Engineer: What is the starting design, and how does it sit on its target, an alphaproteobacterial DJ-1/PfpI family protein?

The target sequence is: MNMSDNNPPAKLKVAMLVYPRLTLLDLAGPQSLWAMQAETYLVWQDLNPVITDTDLVLQPTHTFETCPSDIDILCVPGGFGAWDVLGNQKAMEFLARAAADARYVTGICFGTIIMAAAGILDGYKAATHWATYPMLEMLGVEGVRERVVIDRNRITGGGVTAGIDFGLSVLSELRGETVAKATQLLIEYDPKPPFDVGSPDRAGEELTQIAASLVQADFENNAMPAVQAAAERRKPLS

The starting 82-residue minibinder is: GKLGFKKKSLKQLKKKYRKYEKKYLDAKAKLQKLMDDLKDPNDEEALKKIEKQRKKTFFWWLMTSEAKDYVRERQEELDAAN

Predicted starting complex, target first:
Amino acid sequence: MNMSDNNPPAKLKVAMLVYPRLTLLDLAGPQSLWAMQAETYLVWQDLNPVITDTDLVLQPTHTFETCPSDIDILCVPGGFGAWDVLGNQKAMEFLARAAADARYVTGICFGTIIMAAAGILDGYKAATHWATYPMLEMLGVEGVRERVVIDRNRITGGGVTAGIDFGLSVLSELRGETVAKATQLLIEYDPKPPFDVGSPDRAGEELTQIAASLVQADFENNAMPAVQAAAERRKPLS
Amino acid sequence: GKLGFKKKSLKQLKKKYRKYEKKYLDAKAKLQKLMDDLKDPNDEEALKKIEKQRKKTFFWWLMTSEAKDYVRERQEELDAAN
């Protein structure tokens, strides 16, 4: 029996970027695994309420300027609002500073495109949503088609629910395997989905085409111009 | 059916990549022709055909990208095993 834990350990410091139309589940997934061990900072450019993809509202707790230093975890959720964030220079500068300070730099879904645009995935392998791997390539980041990609202290998830998986991995690294396993059991994370179609590889061509058609207009009209502009801003001067 | 990329050999993946790339290039060419043939910018029937073709072109672009990535990843696995 280890008796050294008479005092509780200091809370982890977790900074999560928030922004209009973020995917709430991208944020809530990993946050739910960290919450008992952490102070969570919801960070945006101001303290106005953020309306998420499901119309649920998040209250930012800090601005880019008031977010504490010495962050244990930086986490960047995705969402269709990501394309506007790519052009937000204050957000890009915050992410660069926070990533240099953080012990783990994490992101999910379209959030990894935000991370790539901020330069914090340069020289790292990463996962992203299955429909956005070409955008990682445009931003000079090597994409790996796996649910979770761990490359040193950059930990990225593909689709939305992958954040729960890497949330447990990061918790294990910072608080130990027993704490992570107990947290997994406490939330009963033992999924048994009714369908076997959670990736294009398993879904097949027809279903993947249907899903792709749902995002095509947004990607052509909003994502691609924003990613192209971000890639151009990141080019070295010749 | 299922695409099964993770079960395929490098040779099978390269064949799938070439097939998808051809489908993408053909779809892109068809899209360009539909756009070039648009005479009345308010021709709703022509605009609907263009939109349908944009969705097809986008889909094959994604499939080409996916197959390309699996070719690279499988090649890396084989190189690491030697």

Analyst: Every structure and outcome here is computed by a model, and none is confirmed by measurement. The binder's second helix supplies most of the interface. Its F58, F59, W61 and L62 lie against the target's helices around P134 and from E205 to M224, while its S65 to E73 stretch runs past target R145. The binder's N-terminal loop hydrogen-bonds to target D201.

Engineer: What about Y20V? In the binder's first helix, Y20 rests against target E205 and hydrogen-bonds to it.

Analyst: It is predicted to be neutral. Valine has no lasting contact with the target, and binder K55 loses its hydrogen bonds too, so these polar links appear dispensable. The starting design remains the current lead.

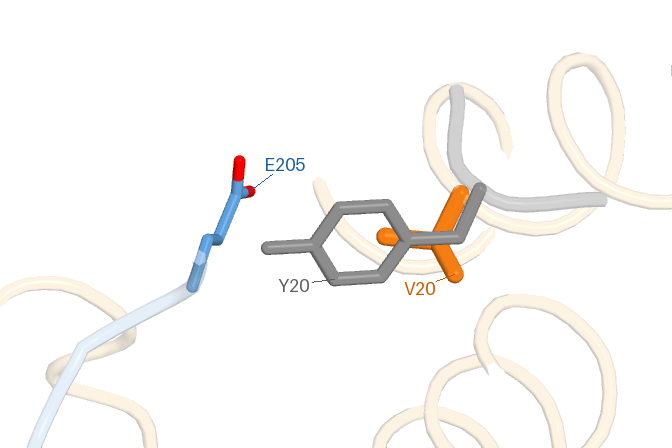
Binder mutation Y20V beside target E205, with the old side chain gray, the new one orange and target residues blue. Here and below, any dashes link polar atoms that lie close in one sampled model; the discussion ignores those that don't recur across predictions.

Engineer: And R72Y? On the second helix, R72 forms a salt bridge with target E142 and a hydrogen bond to the backbone of G143.

Analyst: The design comes out level in the prediction and is not kept. Tyrosine lies against E142 without either bond, while binder E66 gains a salt bridge to target R145. Position 72 does not seem to need a charge.

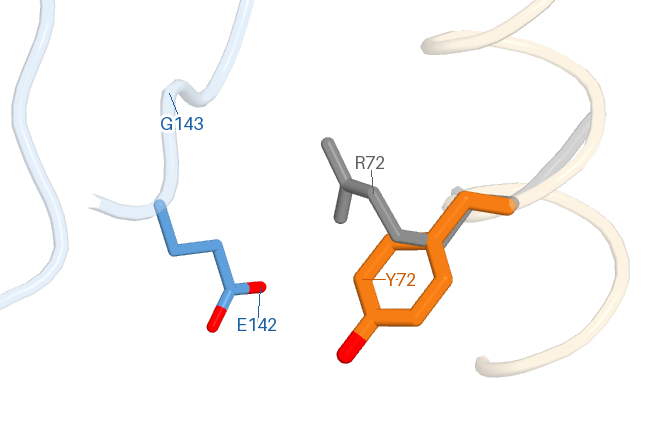
Binder mutation R72Y with target E142 and G143.

Engineer: Suppose L62F and D69Q go in together. L62 touches target A131 and P134, and D69 lies along target R145 in a salt bridge.

Analyst: That design is predicted to bind far worse. F62 touches W130 and A131, Q69 stays against R145 without the charge pairing, and binder Y20 leaves E205. Extra bulk or the lost salt bridge could be responsible, and this pair cannot separate them.

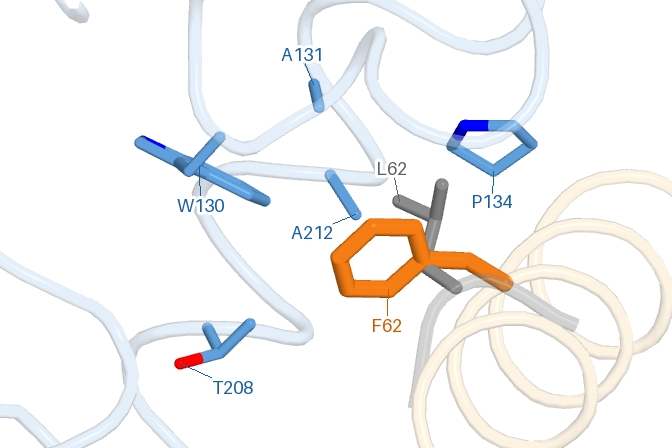
Binder mutation L62F with target W130, A131, P134, T208 and A212.

Engineer: What happens with F59N? The ring of F59 lies across target E205, T208 and Q209.

Analyst: It is predicted to be severely damaging, and the model no longer places the binder with confidence. Those target residues are polar, but their carbon atoms offer a surface for a ring to cover. Small, polar asparagine probably cannot do that job.

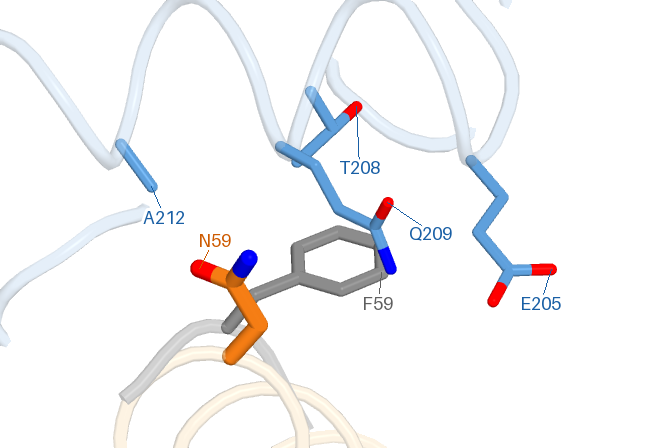
Binder mutation F59N with target E205, T208, Q209 and A212.

Engineer: Next door, F58 nestles among target A212, V215, Q216 and F219. How does F58M fare?

Analyst: It falls far behind in the prediction, with no reliable bound arrangement. Methionine is hydrophobic too, so this patch likely needs the flat, rigid shape of phenylalanine as well as its nonpolar character.

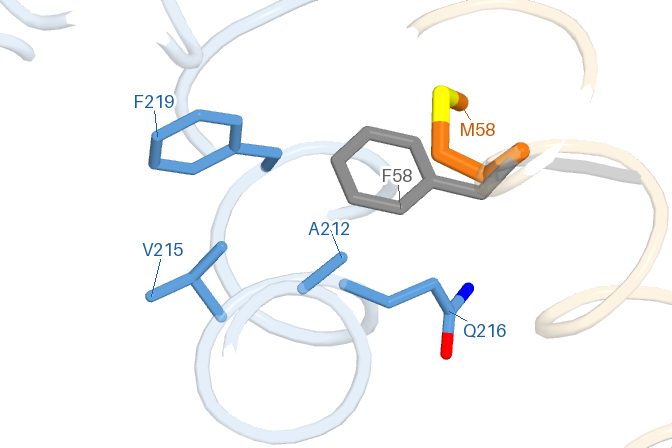
Binder mutation F58M, laid onto the earlier design's pose, with target A212, V215, Q216 and F219.

Engineer: In the N-terminal loop, K2 touches target R202, putting like charges close together. What does K2D do?

Analyst: It is predicted to be neutral, so the current lead stands. Aspartate still touches R202 but forms no salt bridge. Removing the apparent repulsion brings no gain, perhaps because a chain end can move and water screens the charges.

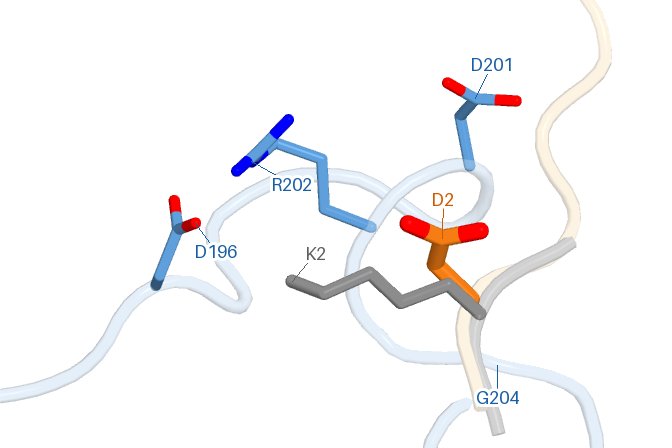
Binder mutation K2D with target D196, D201, R202 and G204.

Engineer: Back on the second helix, E66 lies against target R145. What about E66I?

Analyst: This design is predicted to bind better and becomes the current lead. Isoleucine keeps the R145 contact and adds target P200, although binder L62 slips off P134. A branched hydrocarbon plausibly suits the proline ring and the carbon stem of arginine.

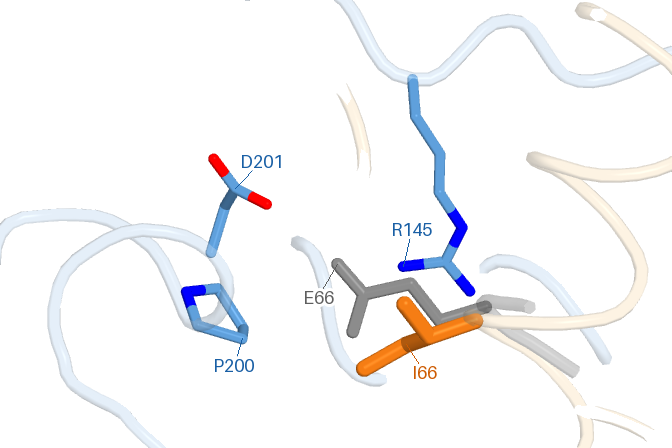
Binder mutation E66I with target R145, P200 and D201.

Engineer: Now take R54N with F59Y. R54 has a salt bridge to target E220, and F59 covers E205, T208 and Q209.

Analyst: The pair is inferior by the score to the current lead. N54 makes only a hydrogen bond to E220, and Y59 keeps T208 and Q209 but loses E205. Either change could contribute.

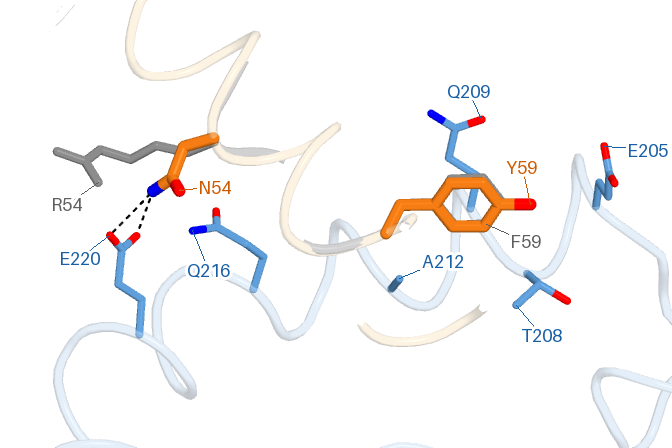
Binder mutations F59Y and R54N with target E205, T208, Q209, A212, Q216 and E220.

Engineer: What about L62F alone? In the current lead, L62 touches just target A131.

Analyst: It is predicted to be strongly deleterious. The ring reaches W130, A131, A212 and F219, yet binder S65 comes off target P134 and K55 loses its hydrogen bond to the S213 backbone. The larger side chain may wedge the helix out of position despite touching more. It could also account for much of the earlier loss alongside D69Q.

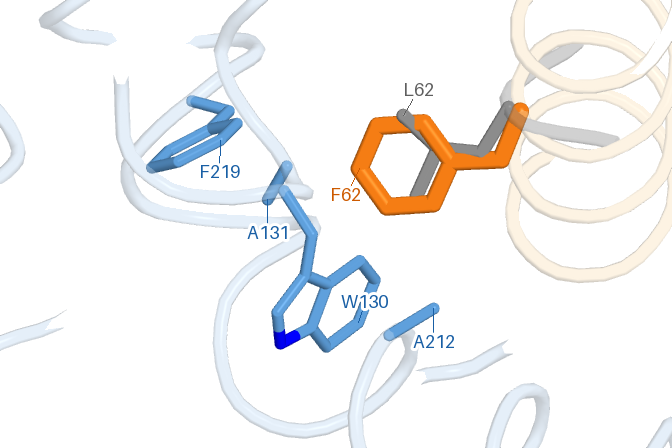
Binder mutation L62F with target W130, A131, A212 and F219.

Engineer: And L3Q with F59Y? L3 touches target D201, G204 and E205 and shares a backbone hydrogen bond with D201, while F59 spans E205, T208 and Q209.

Analyst: Together they are predicted to be tolerated, with no gain, and neither is kept. Q3 retains the D201 bond and adds hydrogen bonds to T208 and the backbones of P200 and A203, while binder G4 loses one to D201. Y59 again misses E205. Tyrosine can evidently serve at 59 in this setting, though Q3 might be offsetting a cost.

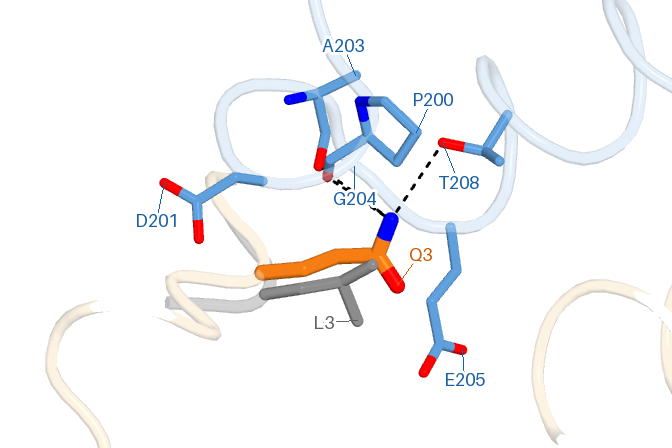
Binder mutation L3Q with target P200, D201, A203, G204, E205 and T208.

Engineer: In the current lead, R72 hydrogen-bonds to the backbone of target G143. How does R72K compare?

Analyst: It is equivalent by the score, and arginine stays. Lysine trades that bond for a salt bridge with E142. With tyrosine also tolerated, this looks like a permissive edge of the interface.

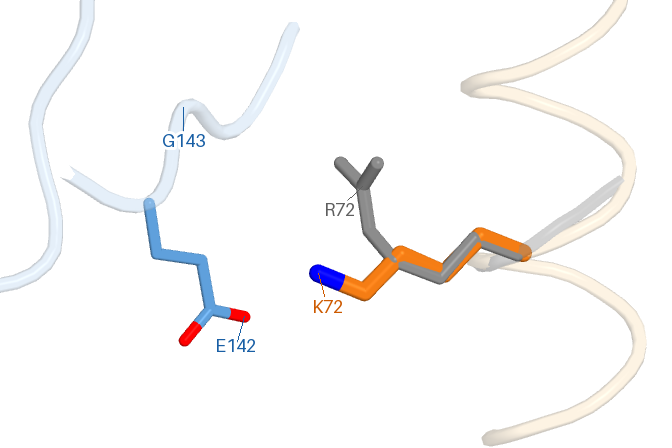
Binder mutation R72K with target E142 and G143.

Engineer: Consider F58Y with K68Y. F58 sits among target A212, V215, Q216 and F219, and K68 forms a salt bridge with target E137.

Analyst: The design is predicted to bind worse. Y58 keeps A212 and Q216 but loses V215 and F219, Y68 finds no stable partner, and binder W61 leaves target M224. A hydroxyl may fit poorly in that nonpolar patch, but the missing salt bridge could matter too.

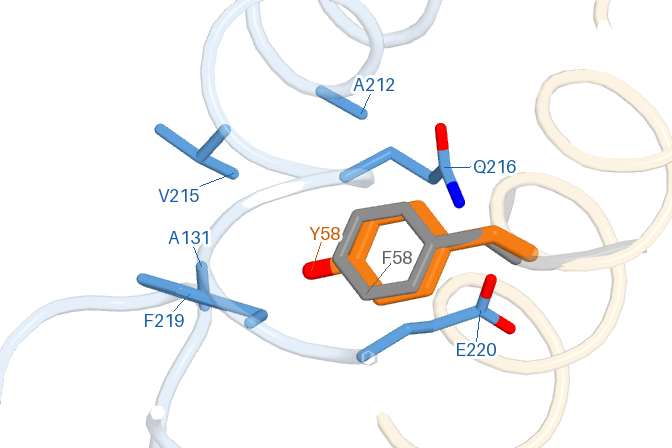
Binder mutation F58Y with target A131, A212, V215, Q216, F219 and E220.

Engineer: What of S9T, at a binder loop position with no regular target contact?

Analyst: It is predicted to be neutral and is not carried forward. Threonine stays clear of the target too, as expected for a conservative change outside the interface.

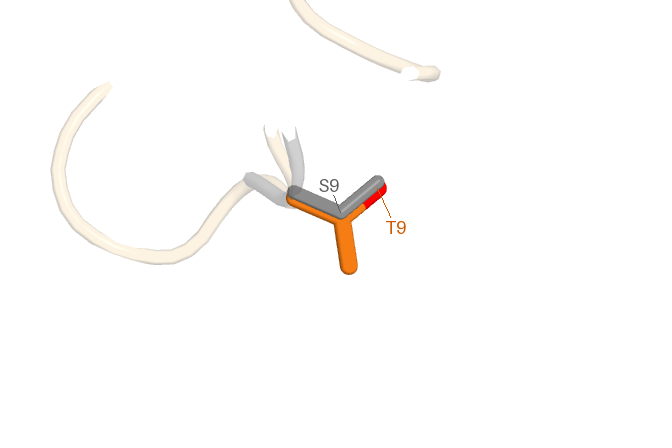
Close-up of binder mutation S9T, with no target residue near enough to draw.

Engineer: Then combine S9T, still away from the target, with I66E. I66 rests against target R145 and P200.

Analyst: That comes out behind in the prediction. T9 again touches nothing, and since S9T alone is neutral, the reversal at 66 is the likely cause. Glutamate touches both R145 and P200 here, so the contacts alone do not explain the loss. Partly burying a charge may cost more than burying isoleucine.

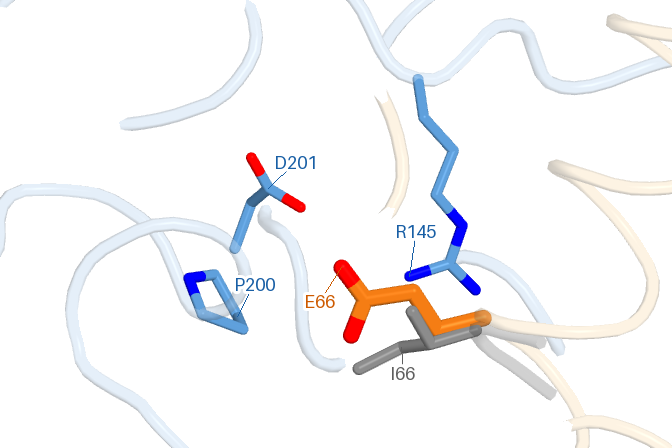
Binder mutation I66E with target R145, P200 and D201.

Engineer: What about R54L with F58D? R54 pairs with target E220, and F58 fills the patch from A212 to F219.

Analyst: They are predicted to be highly damaging, leaving the binder's position uncertain. A carboxylate against V215 and F219 is the natural suspect, given that even methionine fares badly at 58, but R54L's share is unknown.

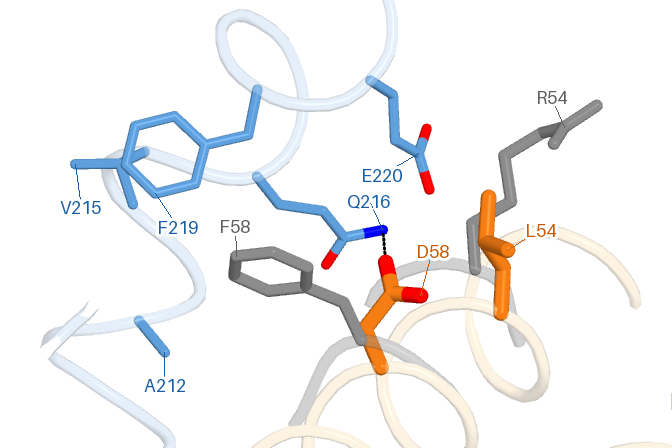
Binder mutations F58D and R54L with target A212, V215, Q216, F219 and E220.

Engineer: How about G4N with E73M? G4 hydrogen-bonds to target D201 through its backbone, and E73, on the second helix, sits near the like charge of target E146.

Analyst: The pair is predicted to be advantageous, and this design becomes the current lead. N4 preserves the D201 bonds, while M73 lies against V144 and R145. Replacing charge repulsion with nonpolar contact is a plausible explanation, but neither mutation appears alone, so the credit stays with the pair.

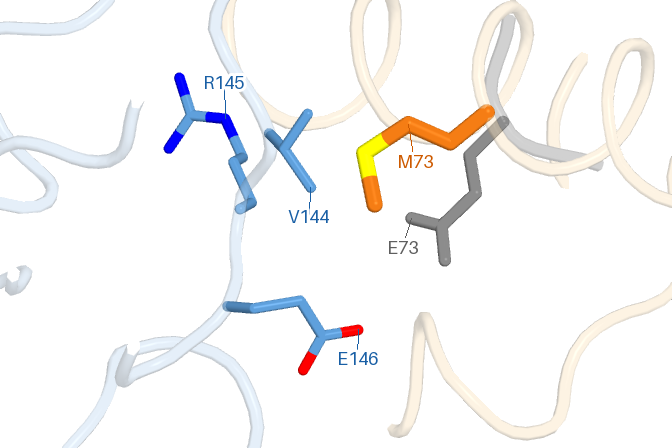
Binder mutation E73M with target V144, R145 and E146.

Engineer: On that design, what do K6S and I66E do? Loop residue K6 has a salt bridge to target E146, and I66 touches R145 and P200.

Analyst: The result is far inferior by the score. S6 has no persistent contact, and binder F5 no longer rests against D201. E66 gains a salt bridge to R145 but loses P200. Glutamate at 66 already looks unfavorable, and losing the loop's tether to E146 may add to the damage.

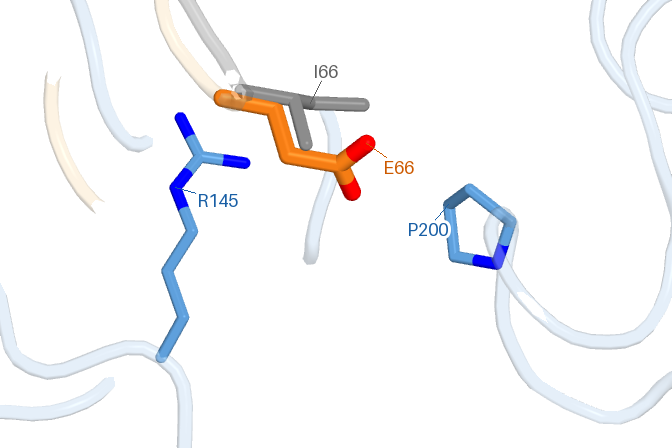
Binder mutation I66E with target R145 and P200.

Engineer: And Q32K? Q32 is on the binder's first helix, out of regular contact with the target.

Analyst: It makes no real difference in the prediction and is not kept. Lysine also stays off the target, so its charge presumably has little to act on.

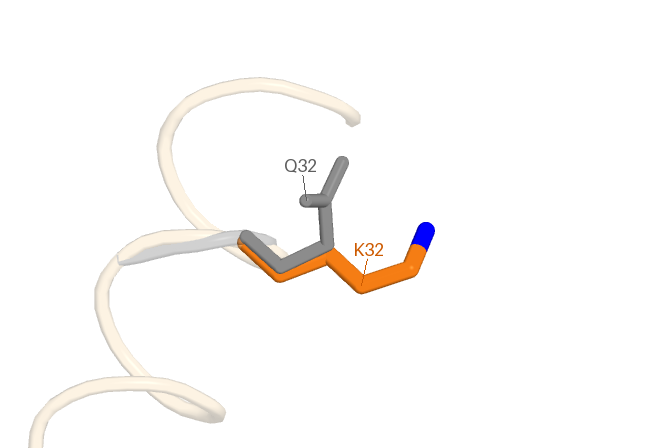
Close-up of binder mutation Q32K, with no target residue near enough to draw.

Engineer: Which design is best overall?

Analyst: The one carrying G4N, E66I and E73M. It is predicted to bind better than the start, and its modelled interface is confident.

Its sequence is: GKLNFKKKSLKQLKKKYRKYEKKYLDAKAKLQKLMDDLKDPNDEEALKKIEKQRKKTFFWWLMTSIAKDYVRMRQEELDAAN

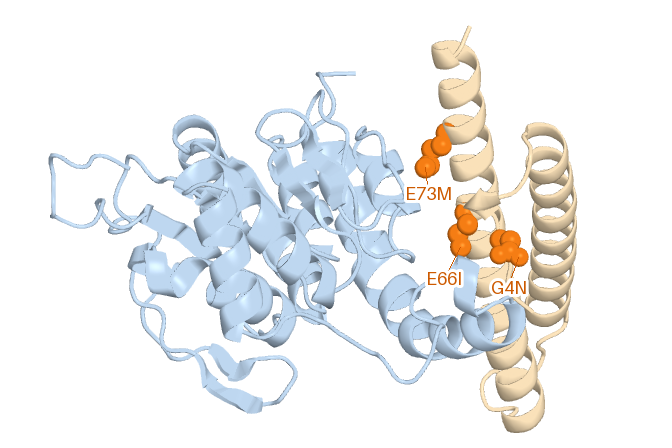
The whole final complex, with the target pale blue, the binder pale orange and the side chains that differ from the start as orange spheres.

Engineer: So what does this target want from a binder?

Analyst: The predictions favor a helix with a closely fitted hydrophobic core: phenylalanine at binder position 58 against target V215 and F219, an aromatic ring at 59 over T208 and Q209, and leucine at 62 beside A131. Near target R145, they favor isoleucine at 66 reaching P200 and, less certainly, methionine at 73 alongside asparagine at 4.

The loop's hydrogen bonds to target D201 persist in the best design, as do the salt bridges from binder K6, K68 and D69 to target E146, E137 and R145, though their separate worth is unresolved. Binder positions 2, 9, 20, 32 and 72 tolerate the changes tried. The predictions argue against giving up the ring at 58 or 59, putting a bulky ring at 62, or placing glutamate at 66, even when it can pair with R145.